The target is large ribosomal subunit protein uL29 from a Bacteroidota bacterium.

Target sequence: MKAEELRAYTMHELHQLLHQKRKELAELRYKNAQSPLSQAPSAIPALKKTIARILTVLNEKRHERS

Starting antibody Fv, with heavy (HC) and light (LC) chains each numbered sequentially: VH: EVQLVESGGGLVQPGGSLRLSCAASGFTFSKRFMHWVRQAPGKGLEWVGLILPLFDLTIYDPKFQDRATISADNSKNTAYLQMNSLRAEDTAVYYCARPGVPNSEYWGQGTLVTVSS VL: DIQMTQSPSSLSASVGDRVTITCRASRDISGELNWYQQKPGKAPKVLIYYADSLAEGVPSRFSGSGSGTDYTLTISSLQPEDFATYYCLQLSPDGYTFGQGTKVEIK

The predicted pose of the binder on its target:
């Protein structure tokens, strides 16, 4: 997911998306710890990248509020 | 112009199911959050849940989570609310809404669901 | 889960009166609260975004204030078209919660 697409969301919408993606990450980490044979090795790194992009865009919008 | 049109309301027996539709136009449907809100006759507003169709991201009020399903069909620009195990207290006008920044929030006119034997 | 307590549940007022409606959250919501007006048979209409930001086309007699857990909608001089039911809505990453509503009736 590109940062440009995330910039179209409001700060509240980005917080909702961030919260959901963090829950997904926590769930994947739990499942991966219980079943290391899971064939989703790229799922956790990809999700972390998405979360980092959301946080970057949120920080950009905070600097624009003042 | 942005429009939201709910449909699928009507009379339903207790224990039955219903599938409501919210047809959207005038914006990029898959990229906007869509909400379902209901209001029993003479009562207050009650949030049911939301969907962001792009990611199939759904969030529900816990009281509905075990019997409500919100979905979307991007090819039809339509959001859906499926409710099962209906009871008399589910009688309400059901609205869909697209919230947004100031001056970009839109609501449909609502569709009435009556649960009665 | 955030509980929203809206008061009063109803009030009677005359044209020209100052009207104050409050919402109290069960915990700090940091201004993540909107105010809505609803007339009979109509969908709700947003008045105030994020505690204090007036929506476009909404008369300036409407204002919002508050922080933390306590939020207020004020109508500085009530007009005939303002007789309606008012709701607060708390915004949260886990979902949304409406207050119970305040019916404003003509005296």
């Amino acid at each position: 997911m590109k940062a440009e697409e995330l910039r179209a969301y409001t700060m509240h919408e980005l917080h909702q998306l961030l919260h959901q993606k963090r829950k997904e990450l926590a769930e994947l980490r739990y499942k991966n710890a219980q079943s290391p044979l899971s064939q989703a090795p790229s799922a956790i790194p990809a999700l972390k990248k998405t979360i980092a992009r959301i946080l970057t865009v949120l920080n950009e919008k905070r600097h624009e509020r003042s | 112009e942005v429009q939201l049109v709910e449909s699928g309301g009507g009379l339903v027996q207790p224990g039955g199911s219903l599938r409501l539709s919210c047809a959207a136009s005038g914006f990029t449907f898959s990229k906007r959050f869509m909400h379902w809100v209901r209001q029993a006759p003479g009562k207050g507003l009650e949030w049911v849940g939301l969907i962001l169709p792009l990611f199939d991201l759904t969030i529900y009020d816990p009281k509905f989570q075990d019997r409500a399903t919100i979905s979307a069909d991007n090819s039809k620009n339509t959001a859906y609310l499926q409710m099962n195990s209906l009871r008399a207290e589910d009688t309400a006008v059901y609205y869909c809404a697209r919230p947004g920044v100031p001056n970009s929030e839109y609501w449909g006119q609502g569709t009435l669901v009556t649960v009665s034997s | 889960d955030i509980q929203m307590t809206q008061s009063p549940s109803s009030l009677s007022a005359s044209v020209g009166d100052r009207v104050t409606i409050t919402c109290r959250a069960s915990r700090d919501i940091s201004g993540e609260l909107n105010w809505y007006q609803q007339k009979p048979g109509k969908a709700p209409k947003v008045l105030i975004y994020y505690a204090d930001s007036l929506a476009e086309g909404v008369p300036s007699r409407f204002s919002g204030s508050g922080s933390g857990t306590d939020y207020t909608l004020t109508i500085s001089s009530l007009q005939p078209e303002d007789f309606a039911t008012y709701y607060c809505l708390q915004l949260s990453p886990d979902g949304y919660t409406f207050g119970q509503g305040t019916k404003v009736e003509i005296k």

Nothing here has been measured at the bench: every structure and outcome comes from a computational prediction.

## Variant 1: HC R32→K + HC V101→T

HC R32 in CDR-H1 has no stable contact with the target, while HC V101 in CDR-H3 rests against target loop residue T10. The variant is a better predicted binder than the starting design and becomes the current lead.

HC K32 stays off the target too, and HC T101 only grazes T10, but HC I59 now meets target Q20. Both edits are conservative and may subtly adjust how the loops sit. Their contributions can't be separated.

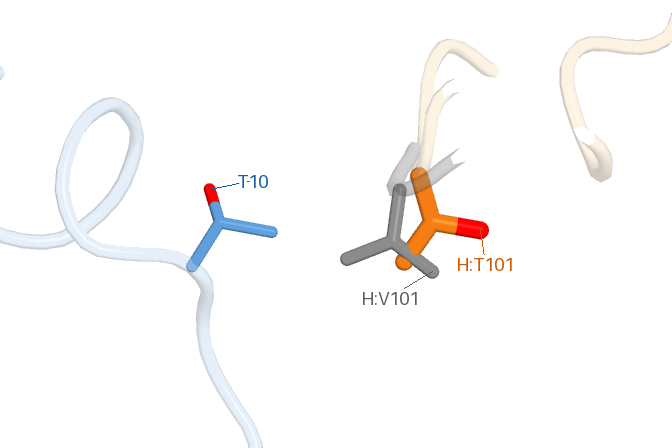
HC V101→T beside target T10, with the old side chain in gray, the new one in orange and the target in blue. Only one of the repeated predictions is pictured each time, with dashes for its possible hydrogen bonds; a bond that most other predictions lack is treated as absent in the text.

## Variant 2: LC P93→L

LC P93 in CDR-L3 lies against target H19. Leucine here gives a better predicted binder, which takes over as the current lead.

LC L93 spreads across target H15, Q16 and H19, and its backbone hydrogen-bonds to Q20. Leucine probably covers more of this helix face than the compact proline ring can, and removing the ring also frees the backbone.

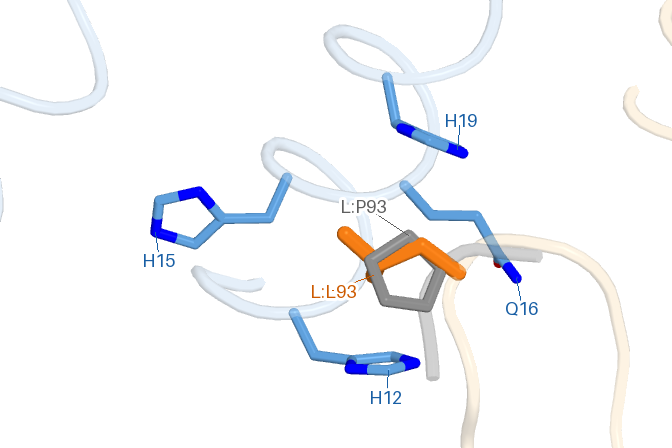
LC P93→L with target H12, H15, Q16 and H19.

## Variant 3: LC L91→H

In the current lead, LC L91 of CDR-L3 just brushes target H12. The histidine variant is a far poorer predicted binder and is dropped.

LC H91 makes equally slight contact, and the hydrogen bond from LC E32 to target H12 disappears. A rigid, polar ring may disturb the side chains gathered around H12, although that lost bond alone need not explain so large a drop.

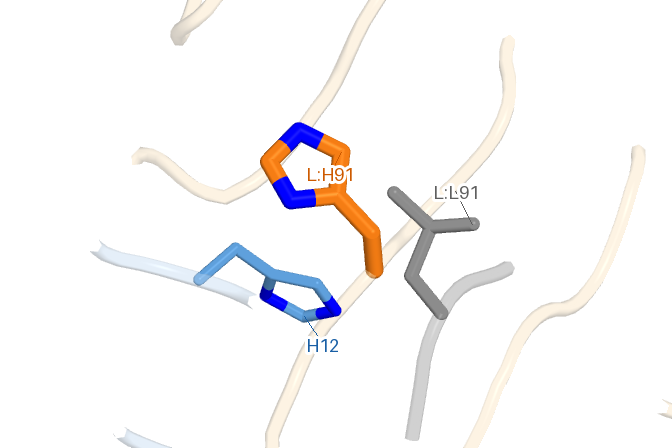
LC L91→H next to target H12.

## Variant 4: LC E32→I

LC E32 in CDR-L1 hydrogen-bonds to target H12. With isoleucine, predicted binding is about the same, so the current lead stays.

LC I32 hardly reaches H12. LC Y96 also loses its hydrogen bond to that histidine, and LC D94 comes away from target H19, while LC L91 settles against H12. Nonpolar contact may make up for the polar losses. The glutamate's bond looks dispensable, which suggests variant 3 suffers from something more.

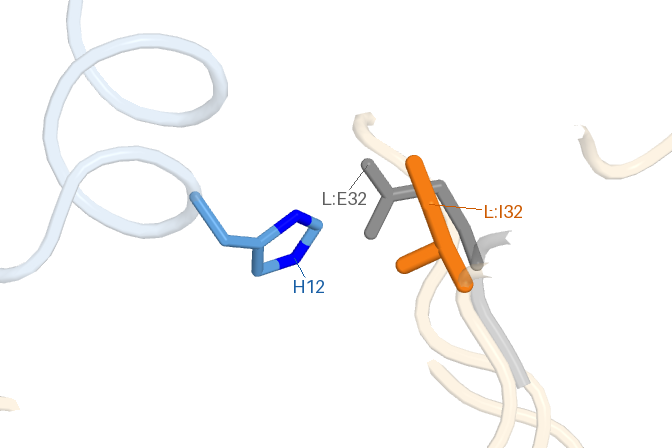
LC E32→I alongside target H12.

## Variant 5: HC L52→F

HC L52 in CDR-H2 sits against target Y9. Phenylalanine makes this a poorer predicted binder, and leucine is retained.

HC F52 touches target Y9 and L17, and HC F33 reaches L17 as well. Across the interface, however, LC L93 loses its backbone bond to target Q20 and LC D94 leaves H19. The larger ring may gain local contact by nudging CDR-L3 out of place.

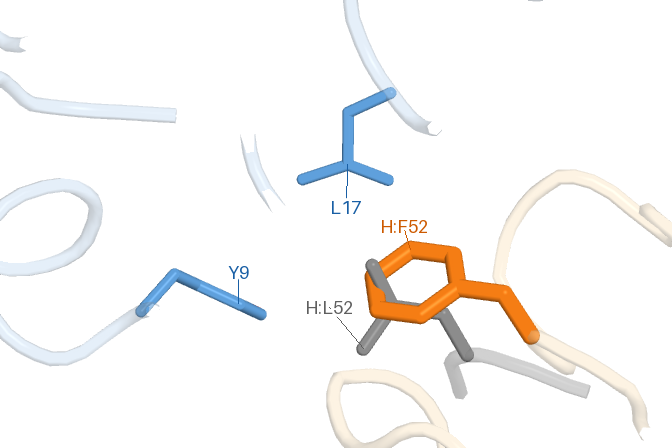
HC L52→F with target Y9 and L17.

## Variant 6: HC T101→V + LC L93→P

These edits restore two starting residues. In the current lead, HC T101 rests on target T10, while LC L93 covers H15, Q16 and H19 and bonds to Q20 through its backbone. The result is a poorer predicted binder, so neither reversal is kept.

HC V101 only skims target T10 and E13. LC P93 keeps H15 and H19 but loses Q16 and the Q20 bond. HC I59 also leaves Q16, although HC F33 picks it up and LC L91 closes on H12. Given variant 2, proline is a likely contributor, while the valine's share is unknown.

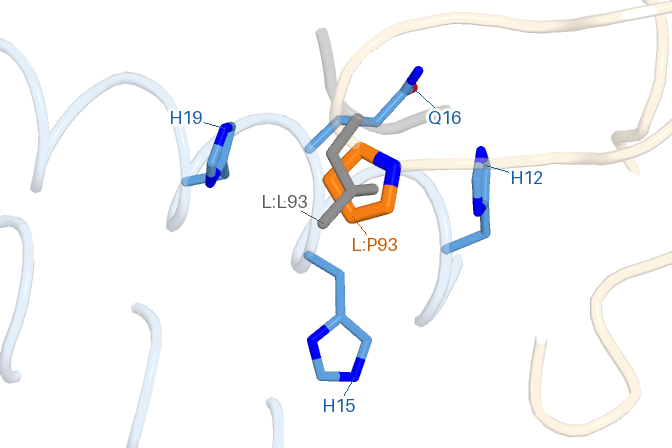
LC L93→P with target H12, H15, Q16 and H19.

## Variant 7: HC F55→Y

HC F55 in CDR-H2 nestles among target M1, L17, K21 and T50. Adding a hydroxyl yields a poorer predicted binder, and the current lead is unchanged.

HC Y55 holds only L17 and K21, and the antibody shifts on the target. HC I59 loses target Q20, LC Y50 loses H12, and the backbone bond from LC L93 to Q20 goes. The site probably has trouble accommodating a longer, polar-tipped ring.

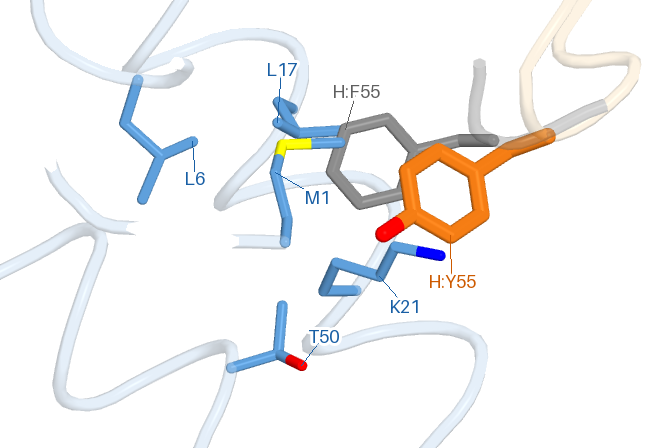
HC F55→Y with target M1, L6, L17, K21 and T50.

## Variant 8: LC S92→G

LC S92 in CDR-L3 has only a glancing contact with target Q16. The glycine variant is a better predicted binder and is the new current lead.

LC G92 forms a backbone hydrogen bond to Q16, and neighboring LC L91 now presses against target H12. The bond itself needs no particular side chain, so the benefit may come from glycine letting the loop settle with less strain.

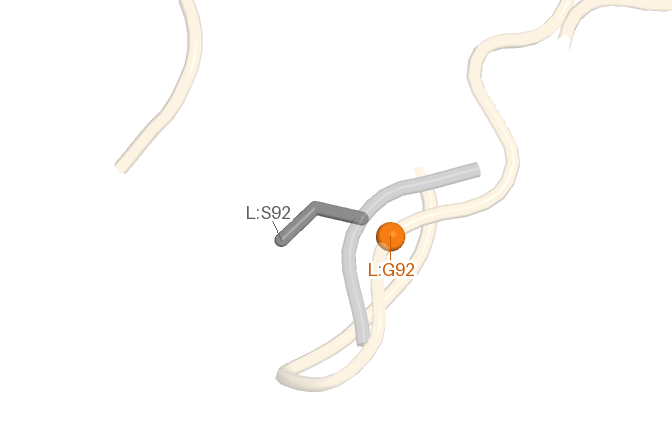
LC S92→G, with no target residue near enough to draw.

## Variant 9: LC G95→R

LC G95, also in CDR-L3, lightly touches target Q16. Arginine leaves predicted binding essentially unchanged and is not carried forward.

LC R95 finds no lasting partner on the target. Its long, charged side chain presumably stays in solvent, where it costs and contributes little.

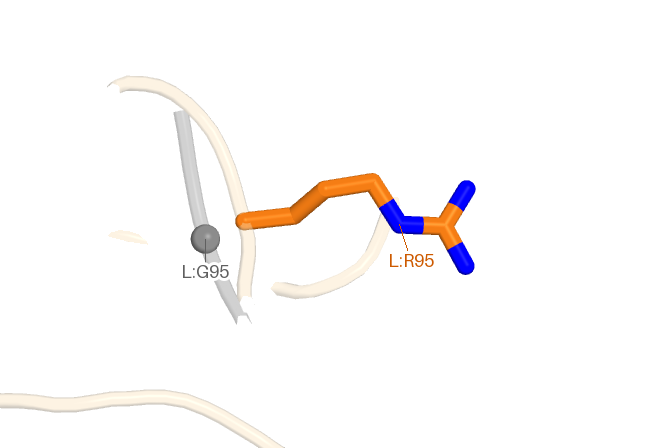
LC G95→R, with no target residue within drawing range.

## Variant 10: HC F29→V + HC T58→I

Neither HC F29 in CDR-H1 nor HC T58 in CDR-H2 makes regular contact with the target. Together the edits produce a better predicted binder, and both enter the current lead.

The new side chains also stay off the target, but CDR-H2 contacts change. HC L52 gains target L17, HC L54 and HC F55 reach K2, and HC F55 gives up its packing against K21. The effect is probably indirect, through the shape or placement of the loop, and can't be assigned to either edit alone.

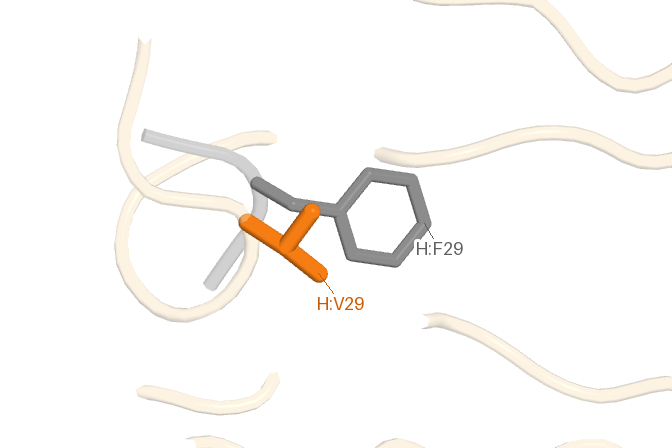
HC F29→V, with no target residue close enough to show.

## Variant 11: HC P99→V

HC P99 in CDR-H3 is marginally in contact with target E13. Valine makes for a comparable predicted binder, and proline stays.

HC V99 has no persistent target contact, and HC L54 slips off target K2. Neither contact seems to matter much on its own.

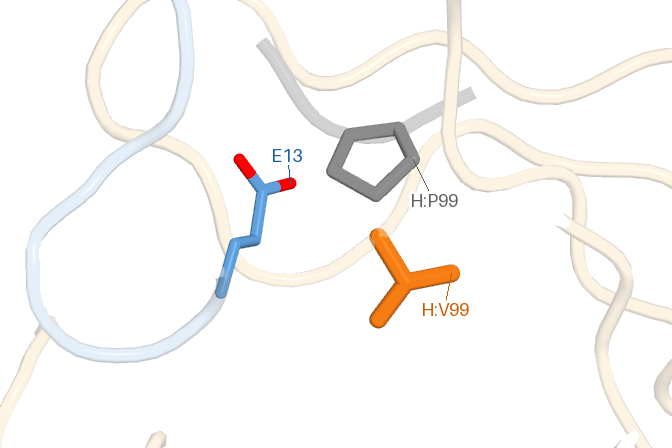
HC P99→V near target E13.

## Variant 12: LC Y50→L

LC Y50 in CDR-L2 leans on target H12. The leucine variant is neither a better nor a poorer predicted binder to any clear degree, so the current lead stands.

LC L50 no longer holds onto the target. The tyrosine may be expendable because LC E32, LC L91 and LC Y96 also surround H12.

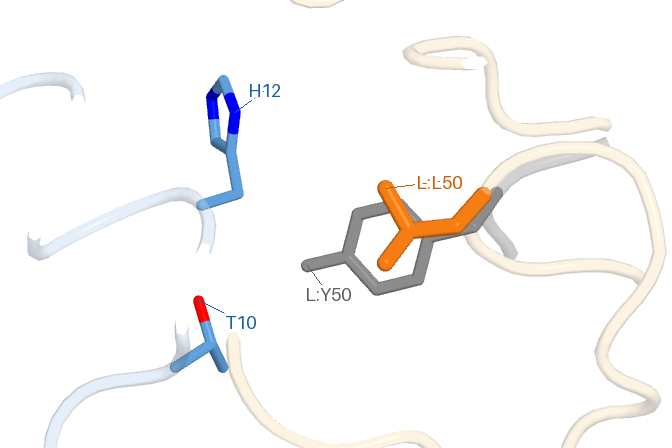
LC Y50→L with target T10 and H12.

## Variant 13: HC F55→V

HC F55 now lies against target K2, L6, Y9, L17 and T50, with a backbone hydrogen bond to K21. Shrinking it to valine gives a poorer predicted binder, which is set aside.

HC V55 reaches only target M1 and K21. HC L52 loses target L17, and HC K31 loses both its packing and its salt bridge with target E5. Valine is probably too small to fill this largely hydrophobic site. Taken with the tyrosine result, that points to a need for both bulk and a nonpolar tip.

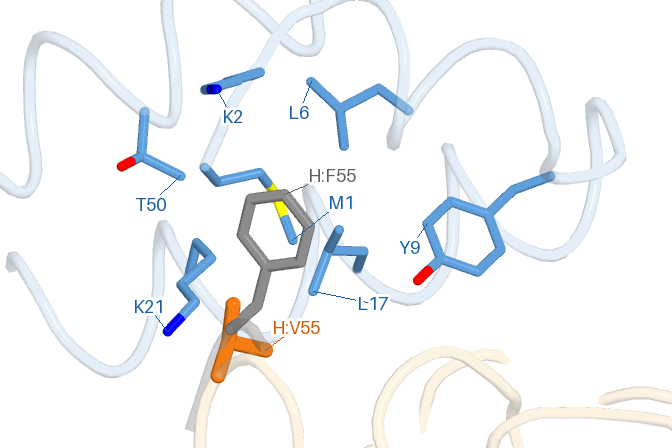
HC F55→V with target M1, K2, L6, Y9, L17, K21 and T50.

## Variant 14: HC L57→E + LC Y96→T

HC L57 in CDR-H2 covers target L17 and Q20. LC Y96 in CDR-L3 both lies against target H12 and hydrogen-bonds to it. This pair is a much poorer predicted binder than the current lead and is discarded.

HC E57 contacts target K21 and forms a salt bridge with it, but sits near the like-charged E24. LC T96 loses H12 and merely grazes Q16. HC F55 gains target M1, yet it and HC L54 leave K2, and HC K31 stops packing on E5. Lost hydrophobic cover, charge repulsion and the missing aromatic ring could all contribute, and neither edit is tested alone.

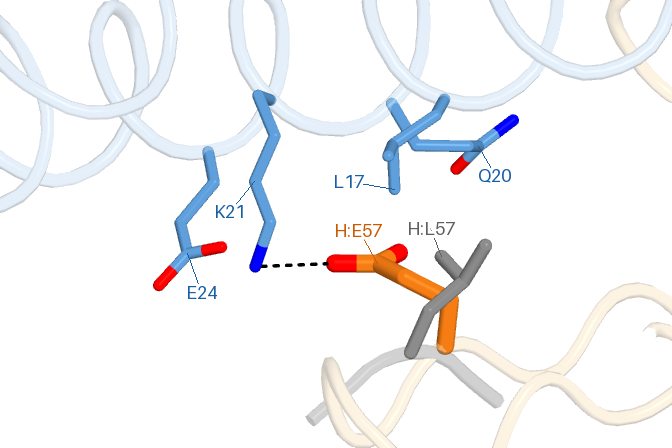
HC L57→E with target L17, Q20, K21 and E24.

## Variant 15: HC L50→Q + LC G92→S

HC L50 in CDR-H2 scarcely touches target Q16, the residue to which LC G92 makes its backbone hydrogen bond. The combination is a poorer predicted binder and is not adopted.

HC Q50 adds a hydrogen bond to Q16, and LC S92 keeps the backbone bond, so the contacts don't explain the decline. Variant 8 suggests that restoring serine plays a part, but the glutamine's own effect is unresolved.

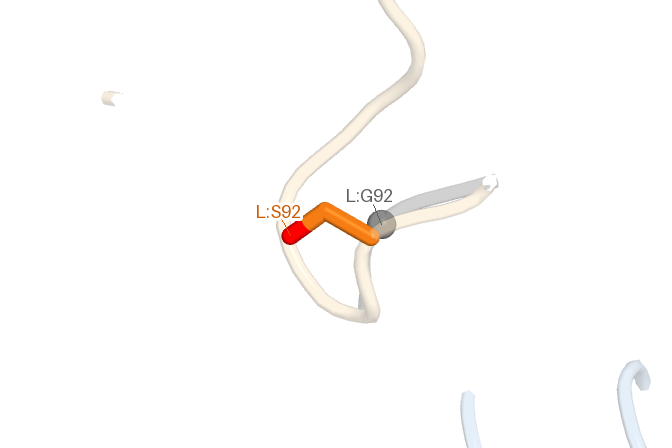
LC G92→S, with no target residue near enough to appear.

## The final design

The best design overall is variant 10, which carries HC F29→V + HC R32→K + HC T58→I + HC V101→T + LC S92→G + LC P93→L. It is a far better predicted binder than the starting Fv, and its interface is modelled with confidence.

Final sequence: VH: EVQLVESGGGLVQPGGSLRLSCAASGFTVSKKFMHWVRQAPGKGLEWVGLILPLFDLIIYDPKFQDRATISADNSKNTAYLQMNSLRAEDTAVYYCARPGTPNSEYWGQGTLVTVSS VL: DIQMTQSPSSLSASVGDRVTITCRASRDISGELNWYQQKPGKAPKVLIYYADSLAEGVPSRFSGSGSGTDYTLTISSLQPEDFATYYCLQLGLDGYTFGQGTKVEIK

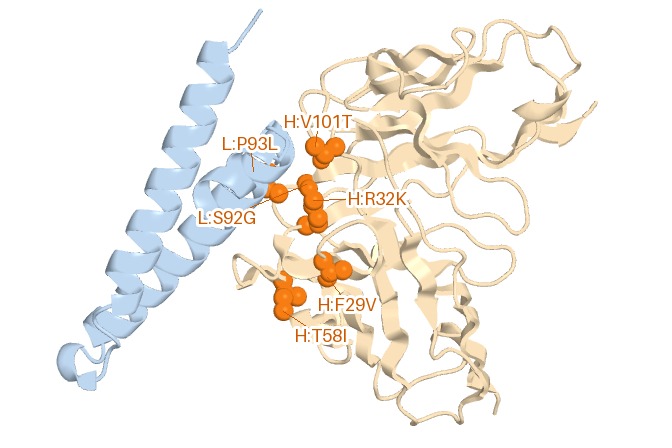
The final complex, with the target in pale blue, the binder in pale orange and the side chains that differ from the start as orange spheres.

## What this target wants from a binder

The predictions favor hydrophobic CDR-H2 side chains over the patch around target L6, Y9 and L17. Phenylalanine at HC 55 does better than tyrosine or valine, and leucine at HC 52 does better than phenylalanine. HC L57 and HC I59 extend the cover toward target Q16 and Q20. At the edges, HC K31 pairs with target E5 and LC D94 with target K23, though neither is edited directly.

Along the helix from target H12 to Q20, the predictions favor glycine at LC 92 and leucine at LC 93, both making backbone hydrogen bonds. Around H12, they favor keeping leucine at LC 91 and, less certainly, tyrosine at LC 96. The substitutions tried at LC 32, LC 50, LC 95 and HC 99 make little difference.

They weigh against histidine at LC 91, proline at LC 93, and glutamate at HC 57 combined with threonine at LC 96. An extra hydrogen bond or salt bridge does not guarantee a predicted gain, while edits just outside the contact surface can bring one.